# Mutations at the interface between an antibody Fv and ribosomal protein bL21

The target is large ribosomal subunit protein bL21 from Wolbachia pipientis subsp. Culex pipiens.

Target sequence: MFAVIETGGKQYLVKKGSIIKVERLQAEEKEEVEINKVICVSNNGLSCSSNAVVKAEVLEQCRDKKIIIFKKKRRKNYRRKNGHRQYITVLRINEISLQK

Starting Fv, numbered sequentially along each chain: VH: QVQLVQSGAEVKKPGASVKVSCKAFGYNIAYSSVHWVRQAPGQGLEWVGWINSYYGTTNYAQKFQGRVTMTRDTSISTAYMELSRLRSDDTAVYYCARRRPLSYYFDIWGQGTMVTVSS VL: DIQMTQSPSSVSASVGDRVTIACRASESIINLLNWYQQRPGKAPQLLIYAASFLQSGVPSRFSGSGSGTDFTLTINSLQPEDFATYYCQQMIKYPPTFGGGTKLEIK

Modelled complex:
């Protein structure tokens, strides 16, 4: 089962066990967060009218410094993103719940 | 136990200001946003605005723009709403409410603070 | 702003009755519709979020349905504590807006 969720103006295709990097959330590490903005669910076909919520665990709160450490590629677009000092939250998707 | 506890009732004259506090217990206010909602006697619920506790940024309903200021002190887990240039139609119960990240609802509400504006 | 229209504005019912309350949004809010219960003299409390998901501790006699613009709260087998005012609410877009409320009174 897959779901499309939206946060920070971006959409993510996820399933149980997916790890995603999203715009910084105000949550503690190891805290479970509940994602209510679920656009579509794929479970025996696509449904964009299903009532669904997604539960995720905060794995890490990161700063742009980790992105800077991996700058060996020296891409201009990468440096521009780092120059904006983006903060990210790493989430693991634990559950996709459907409700009728 | 997670809860929001607000300051006591206030009686004010027109033209004055009021500052309502909202203290969080059982969680750290820095990990949520605080919304303010009011209810005039016998009326429905009206959103006033919100504050992002981490960044301190605010968003106010248009009718309150220029009269409301929302602040927070994360060291004592407390949010504040100050409403200035009070008038009689500001008489209402003022609630604080918590919104968790990525949630689109208010899961915890304070008990409310009655603000009465009368001559 | 997204307008939220509730109907009816009030309803009289007896313990054990089934009651249905409607809420309509002026534009699609997907399934991001919440229901709150407010007992007399108390703060609102969350009952249902995302149209149909019950908040923890809410009895199963409460249910919600709908998507897009049309939503319904149903209370099966009313209990004395259910006599309150019910509000629907969206916050997919700012400003968050509430329905006008439905007062459920004992008959």
């Amino acid at each position: 089962m897959f779901a499309v969720i939206e946060t920070g103006g971006k959409q993510y295709l996820v399933k149980k066990g997916s790890i995603i990097k999203v715009e910084r959330l105000q949550a503690e590490e190891k805290e479970e967060v509940e994602i209510n903005k679920v656009i579509c669910v794929s479970n025996n076909g696509l449904s964009c009218s299903s009532n669904a919520v997604v539960k995720a665990e905060v794995l890490e709160q990161c700063r742009d410094k980790k992105i800077i450490i991996f700058k060996k590629k020296r891409r201009k677009n990468y440096r521009r993103k780092n120059g904006h000092r983006q903060y990210i939250t790493v989430l693991r998707i634990n559950e996709i719940s459907l409700q009728k | 136990q997670v809860q929001l506890v607000q300051s006591g009732a206030e009686v004010k004259k027109p033209g004055a200001s009021v500052k309502v506090s909202c203290k969080a217990f059982g969680y750290n206010i820095a990990y949520s946003s605080v919304h303010w909602v009011r209810q005039a006697p016998g009326q429905g619920l009206e959103w006033v605005g919100w504050i992002n506790s981490y960044y301190g940024t605010t968003n106010y309903a248009q009718k309150f723009q220029g009269r409301v200021t929302m602040t927070r002190d994360t060291s004592i887990s407390t949010a504040y709403m100050e409403l200035s240039r009070l008038r009689s139609d500001d008489t209402a119960v003022y609630y604080c409410a918590r919104r968790r990240p990525l949630s689109y609802y208010f899961d915890i509400w304070g008990q409310g603070t009655m603000v009465t504006v009368s001559s | 702003d997204i307008q939220m229209t509730q109907s009816p504005s009030s309803v009289s019912a007896s313990v054990g009755d089934r009651v249905t309350i409607a809420c309509r949004a002026s534009e699609s809010i997907i399934n991001l519709l919440n229901w709150y219960q407010q007992r007399p003299g108390k703060a609102p409390q969350l009952l249902i979020y995302a149209a149909s998901f019950l908040q923890s501790g809410v009895p199963s006699r409460f249910s919600g349905s709908g998507s897009g613009t049309d939503f319904t709260l149903t209370i099966n087998s009313l209990q004395p504590e259910d006599f309150a005012t019910y509000y629907c609410q969206q916050m997919i877009k700012y400003p968050p807006t509430f329905g006008g409320g439905t007062k459920l009174e004992i008959k």

All structures and effects described here are predictions from a structural model, plausible but untested by experiment.

## The heavy loops and neighbouring light residues

Trial 1. Carrying heavy S33N, Y54R and Y105N, the binder is predicted to bind less well than the starting design. Originally, heavy Y54 rests against target Q26, heavy Y105 hydrogen-bonds to target E34 and contacts N36, and heavy S33 has no stable partner. The variant cannot be placed reliably, so its new contacts are unknown, and it is dropped.

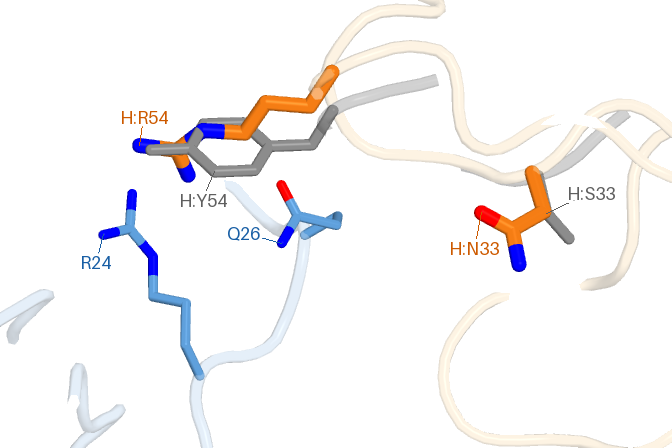
Heavy Y54R and S33N overlaid on the earlier pose near target R24 and Q26, with old side chains gray, new ones orange and target residues blue. Only one of the repeated predictions is pictured each time, with dashes for its possible hydrogen bonds; a bond that most other predictions lack is treated as absent in the text.

Trial 2. In our computational screen, heavy S33N and S103A with light I92D are predicted to weaken binding. In the starting design, heavy S103 only grazes target E34 and N36, and light I92 grazes target K37. These marginal contacts do not explain the loss, and the variant's position is uncertain. The starting design stays.

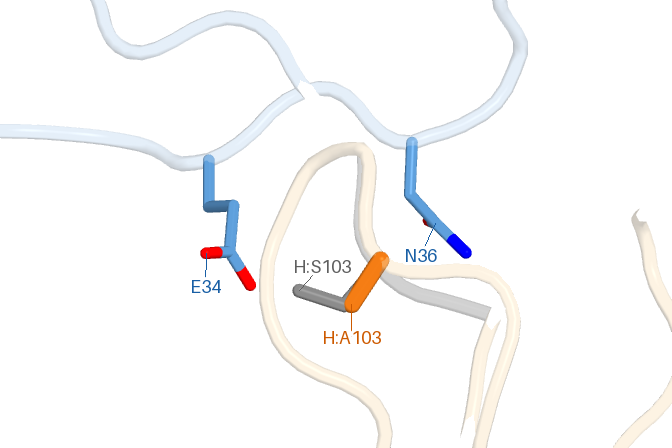
Heavy S103A beside target E34 and N36.

Trial 3. The binder with heavy N52T and light I30M and A50E should bind far less avidly than the starting design. Heavy N52 originally skims target Q26, light A50 skims target N51 and V53, and light I30 makes no lasting contact. A glutamate may be hard to accommodate beside target V53, though no dependable pose supports this. None is kept.

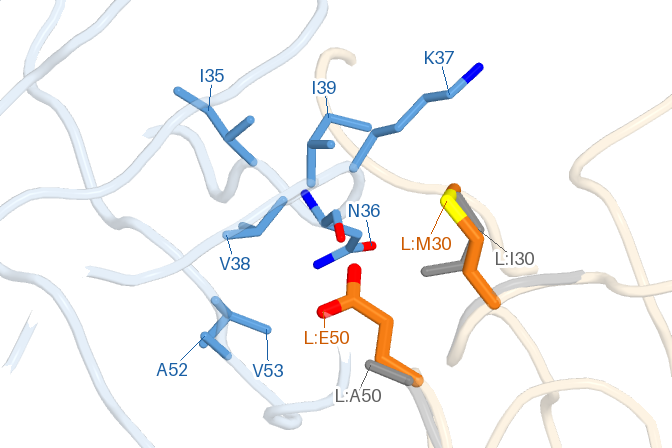
Light I30M and A50E superimposed on the earlier pose near target K37, I39 and V53.

Trial 4. Combining heavy Y55N and S103R with light L32W hurts predicted binding severely. Beforehand, light L32 lies against target N36, while heavy Y55 brushes target R24 and Q26 and heavy S103 brushes target E34 and N36. Two bulky replacements could crowd target N36, but the model finds no clear placement. The set is discarded.

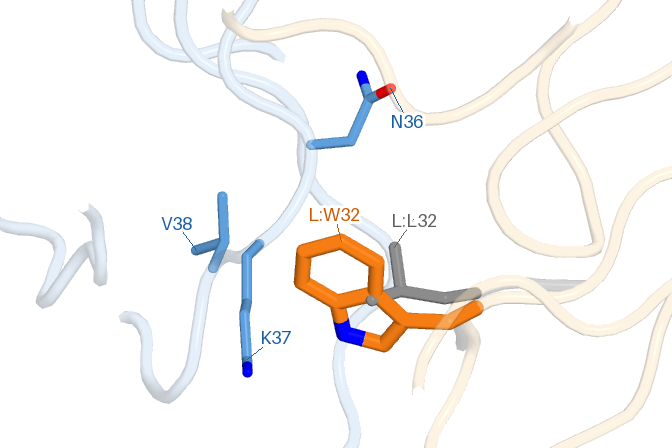
Light L32W overlaid on the earlier pose beside target N36, K37 and V38.

Trial 5. With heavy Y54L and Y105Q and light S52E, the binder is greatly impaired in modelled binding. The mutations remove the rings facing target Q26 and N36 and replace a serine that hydrogen-bonds to target N51 and, through its backbone, Q99. No reliable pose shows what takes their place, and the starting design remains the best design so far.

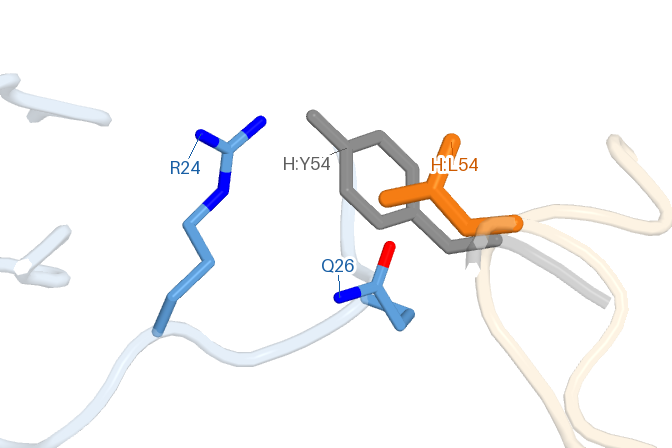
Heavy Y54L superimposed on the earlier pose near target R24 and Q26.

Trial 6. Heavy Y54R and Y105N with light I92D are predicted to strengthen binding, and all three are carried forward. Light D92 turns a glancing hydrophobic contact with target K37 into a salt bridge. Heavy N105 gives up the bond to target E34 for one to N36. Heavy R54 still lies against target Q26, despite the like charge of target R24 nearby. Heavy N52 and S103 also gain hydrogen bonds, to target Q26 and the E34 backbone respectively.

Both heavy mutations appear in trial 1, so the difference may reflect the new salt bridge, the absence of heavy S33N, or both.

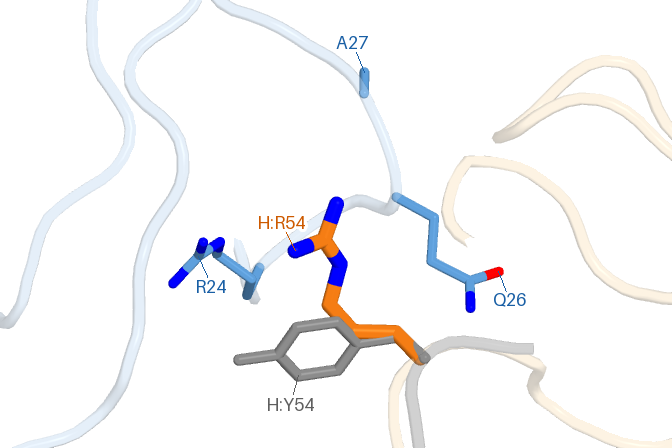
Heavy Y54R beside target R24, Q26 and A27.

## CDR-H3, CDR-L2 and the surface around target N36

Trial 7. The binder with heavy S33H and L102Y and light F53Y should bind much less avidly than the best design so far. Heavy L102 sits against target L25 and I35 and pairs its backbone with that of N36. Light F53 covers target N51, A52, V53, S97 and Q99, whereas heavy S33 just reaches target Q26. Larger, more polar replacements may fit the two packed sites poorly, though the variant's pose is unresolved. It is set aside.

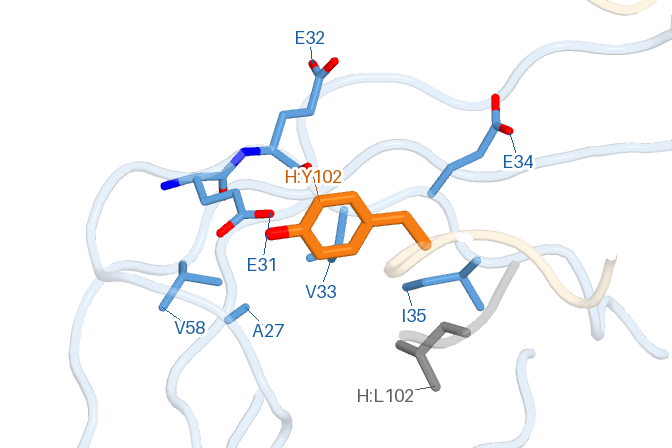
Heavy L102Y overlaid on the earlier pose near target V33, E34 and I35.

Trial 8. The combination of heavy I29L and S103A with light A50V helps predicted binding greatly and becomes the best design so far. Where alanine hardly reaches the target, light V50 packs against target N36 and V53 and makes a backbone hydrogen bond to N51. Heavy A103 loses the serine's bonds to the target E34 backbone, heavy L29 only grazes target Q26, and heavy P101 gains contact with target A27. Valine plausibly fills a small gap, but its contribution is not isolated.

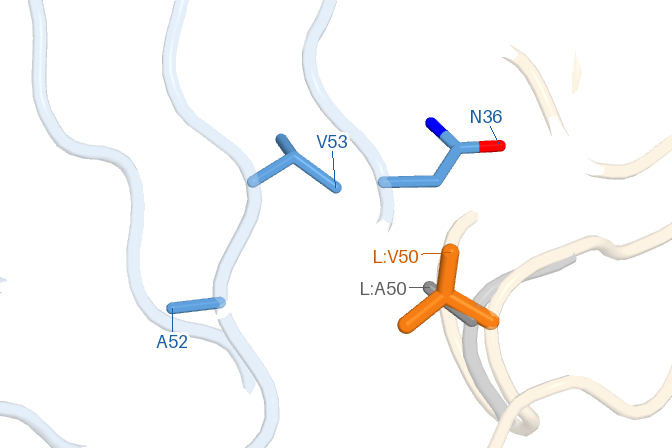
Light A50V beside target N36, A52 and V53.

Trial 9. Carrying heavy S33N, T57D and R100L, the binder is essentially unchanged in predicted binding. Heavy N33 gains a hydrogen bond to target Q26, while heavy L100 forfeits the arginine's salt bridge to target E31 and its bond to the E32 backbone. Heavy position 57 has no steady partner either way. Gain and loss may cancel, and the set is not adopted.

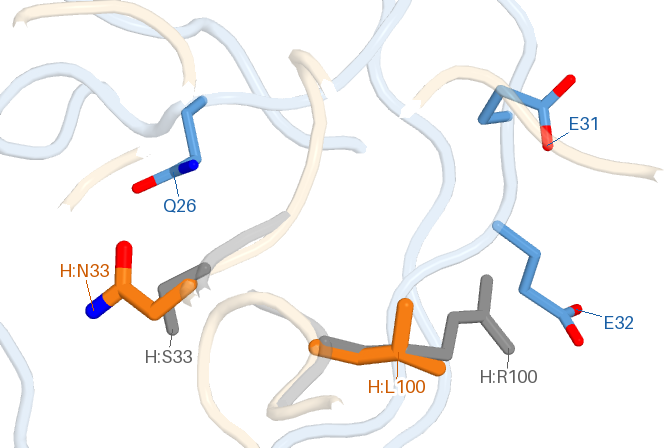
Heavy R100L and S33N with target Q26, E31 and E32.

Trial 10. In our screen, heavy R54T and P101E with light N31F are predicted to weaken binding sharply. Heavy R54 and P101 both lie against target Q26, the proline also against A27, and light N31 hydrogen-bonds to target N51. Phenylalanine cannot make that side-chain bond, and losing proline may loosen CDR-H3. The variant has no trustworthy pose and is dropped.

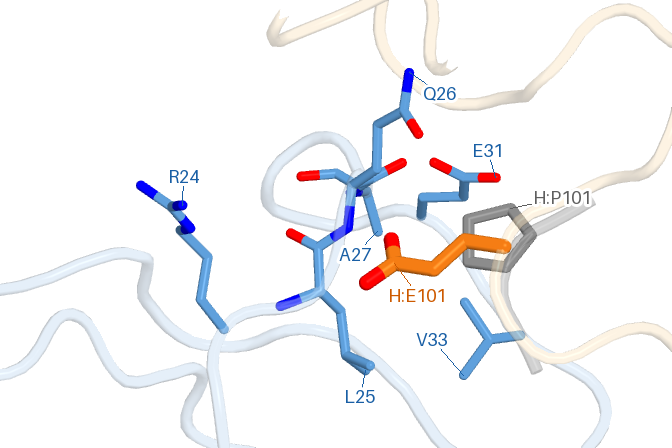
Heavy P101E superimposed on the earlier pose near target Q26, A27 and E31.

Trial 11. The binder with heavy S33N and S53N and light I30Y should bind about as avidly as the best design so far. Light I30 merely brushes target K37, whereas the tyrosine reaches target I39, packing against it and hydrogen-bonding to its backbone. Both heavy positions remain at the fringe of target Q26. The added contacts bring no clear net benefit, and nothing is retained.

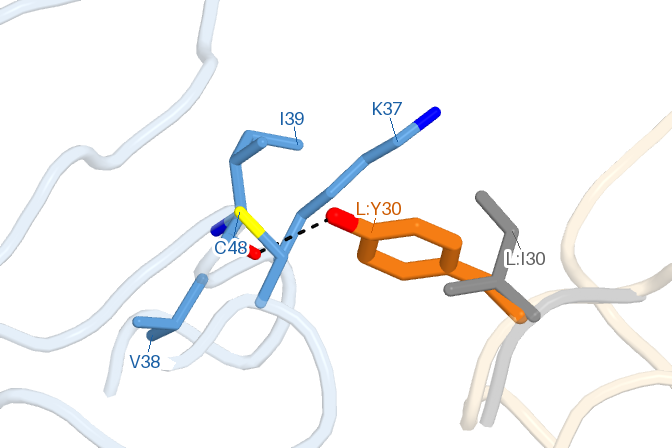
Light I30Y beside target K37, V38 and I39.

Trial 12. Introducing heavy R54L and L102S with light V50H hurts computed binding badly. Serine is probably too small and polar to replace heavy L102 against target L25 and I35. Histidine may not fit where light V50 meets target N36 and V53, and the arginine lying on target Q26 is also replaced. An uncertain pose leaves these explanations open, and the variant is rejected.

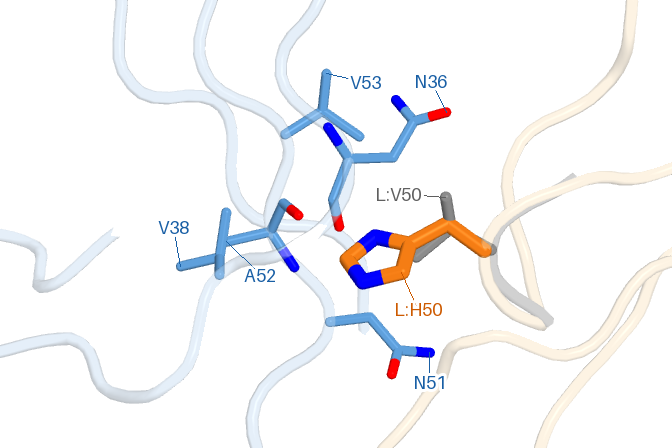
Light V50H among target N36, N51 and V53.

## CDR-H1 and the flanks of the interface

Trial 13. With heavy Y31R and S33N and light V50A, the binder is impaired in predicted binding. It also adopts a different pose. Heavy Y31 originally covers target Q26, A27 and E28, but the arginine ends up near the like charge of target K55. Heavy N33 bonds to target E28, and light A50 holds none of the valine's contacts. Lost packing at either site could contribute, and the set is not kept.

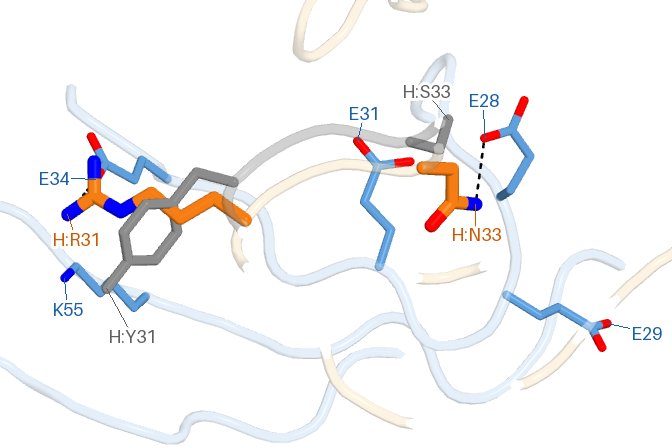
Heavy Y31R and S33N near target E28 and K55, with the old binder laid onto the new pose.

Trial 14. Heavy Y31G and S53Q with light S52T are predicted to weaken binding. Light T52 preserves the serine's hydrogen bonds and adds packing against target Q99. Heavy G31, however, keeps only a faint contact with target Q26, and heavy Q53 loses its slight one. Heavy S32 loses its backbone bond to target Q26 as heavy N28 gains a bond to target E28. The losses around target Q26 may outweigh the gains, and the variant is dropped.

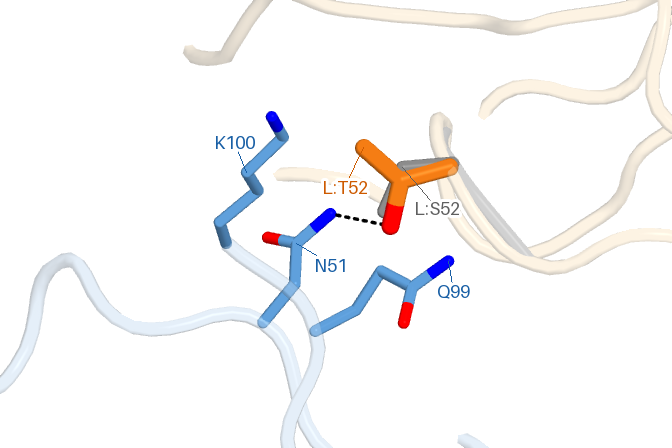
Light S52T beside target N51, Q99 and K100.

Trial 15. The binder with heavy Y104P and light L32V and Y49D should bind far less avidly than the best design so far. Heavy Y104 and light L32 both rest on target N36 and K37, and the tyrosine's backbone bonds to N36, an arrangement proline could disrupt. Light Y49 hydrogen-bonds to target E34, which an aspartate would be expected to repel. No convincing pose emerges, and none is retained.

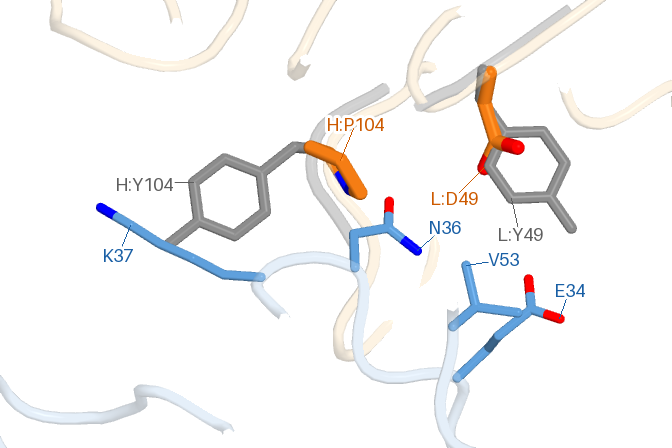
Heavy Y104P and light Y49D overlaid on the earlier pose near target E34, N36 and K37.

Trial 16. The combination of heavy Y31M and S53A with light N31M hurts predicted binding greatly. Heavy M31 covers the same target residues as the tyrosine, and heavy A53 still grazes target Q26. Light M31 touches target S49 and N51 but lacks the asparagine's hydrogen bond. Elsewhere, heavy R54 comes away from target Q26, and heavy R100 from target E31 and E32. Nonpolar contact may be a poor substitute for the lost polar bonds. The set is discarded.

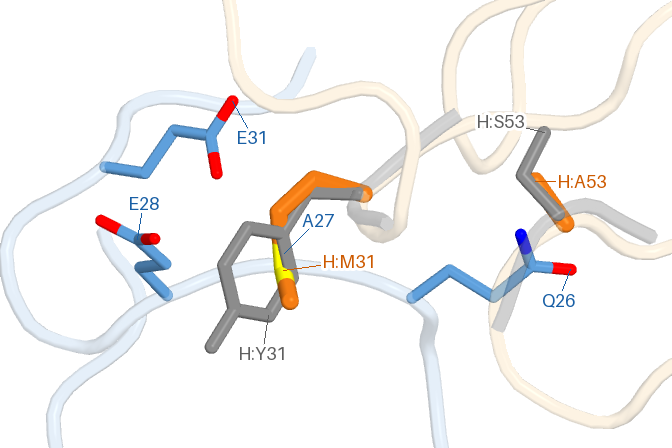
Heavy Y31M and S53A beside target Q26, A27 and E28.

Trial 17. Carrying heavy T57D, R99E and R100L with light I30Y, the binder is improved in predicted binding and becomes the best design so far. Light Y30 now lies against target K37 and I39. None of the three new heavy residues contacts the target steadily, and the bonds from heavy R100 to target E31 and E32 disappear. Heavy S33 gains a hydrogen bond to target Q26, and heavy R54 one to the target A27 backbone. Heavy N52 trades its bond to target Q26 for packing, while heavy Y31 withdraws from target Q26 and A27.

Only heavy R99E is absent from the neutral trials 9 and 11, but those carry other mutations, so it cannot take sole credit. The lower positive charge may help indirectly, by letting the heavy loops resettle.

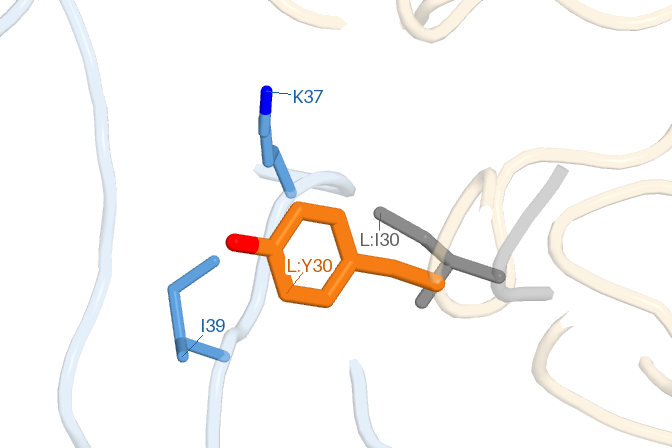
Light I30Y beside target K37 and I39.

Trial 18. In our screen, heavy Y31R, Y55D and P101Y are predicted to weaken binding severely. Heavy R31 exchanges packing on target E28 for a salt bridge to E31. Heavy D55 loses the ring's packing against target R24 and Q26, and heavy Y101 contacts target L25 and Q26 instead of Q26 and A27. Heavy R54 loses a salt bridge to target E29 and approaches R24, heavy S33 loses its bond to target Q26, and heavy L102 leaves target V33. This wider disturbance probably outweighs the new salt bridge, and the mutations are not kept.

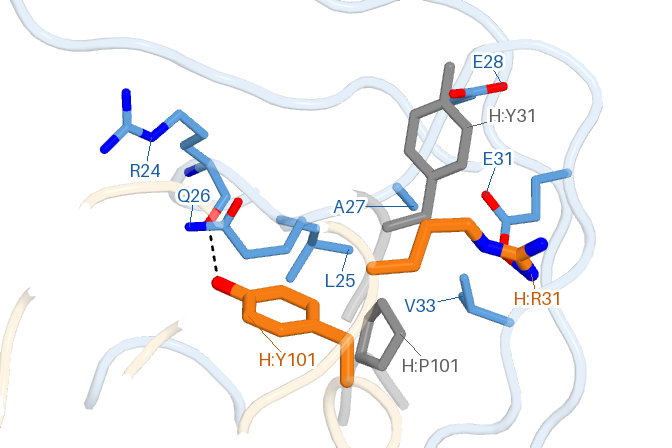
Heavy P101Y and Y31R near target L25, Q26, E28 and E31.

## The interface as a whole

The best design overall comes from trial 17 and is predicted to bind far better than the starting design. It carries heavy I29L, Y54R, T57D, R99E, R100L, S103A and Y105N, with light I30Y, A50V and I92D.

Final Fv: VH: QVQLVQSGAEVKKPGASVKVSCKAFGYNLAYSSVHWVRQAPGQGLEWVGWINSRYGDTNYAQKFQGRVTMTRDTSISTAYMELSRLRSDDTAVYYCARELPLAYNFDIWGQGTMVTVSS VL: DIQMTQSPSSVSASVGDRVTIACRASESIYNLLNWYQQRPGKAPQLLIYVASFLQSGVPSRFSGSGSGTDFTLTINSLQPEDFATYYCQQMDKYPPTFGGGTKLEIK

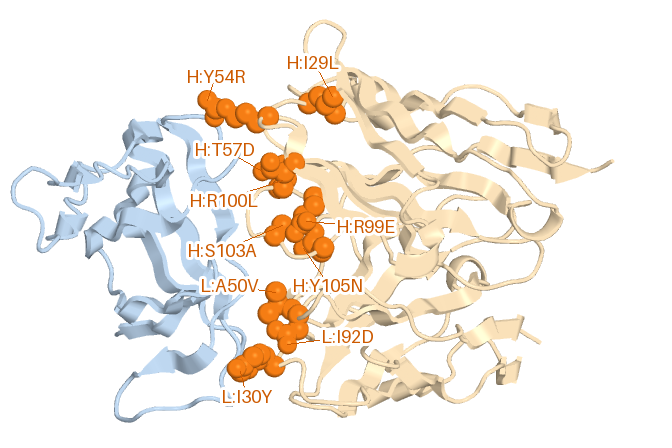
The final complex, with the target pale blue, the binder pale orange and side chains that differ from the start as orange spheres.

Because mutations are always tested in groups, preferences at single positions are inferences. At the centre, the predictions favor hydrophobic side chains of matched size: heavy L102 against target T7, L25, V33 and I35, light V50 against target N36, and light F53 over target N51, A52, V53 and Q99. Backbone hydrogen bonds from CDR-H3 hold target N36.

Around this centre they favor polar partners, with light N31 and a small hydroxyl residue at light 52 for target N51, and light Y49 for target E34. Target K37 takes an acid at light 92 and an aromatic ring at light 30. On the heavy side, S33, N52, R54, Y55 and P101 surround target Q26, with heavy R54 also pairing with target E29 and heavy Y31 resting on target E28. The salt bridge from heavy R100 appears dispensable.

The predictions disfavor sets that put tyrosine or serine at heavy 102, glutamate or histidine at light 50, or nonpolar residues at light 31. The same holds for sets that replace heavy Y31 or P101, put proline at heavy 104, or face target E34 with an acid. A new contact is worth pursuing only when the modelled interface around it holds together.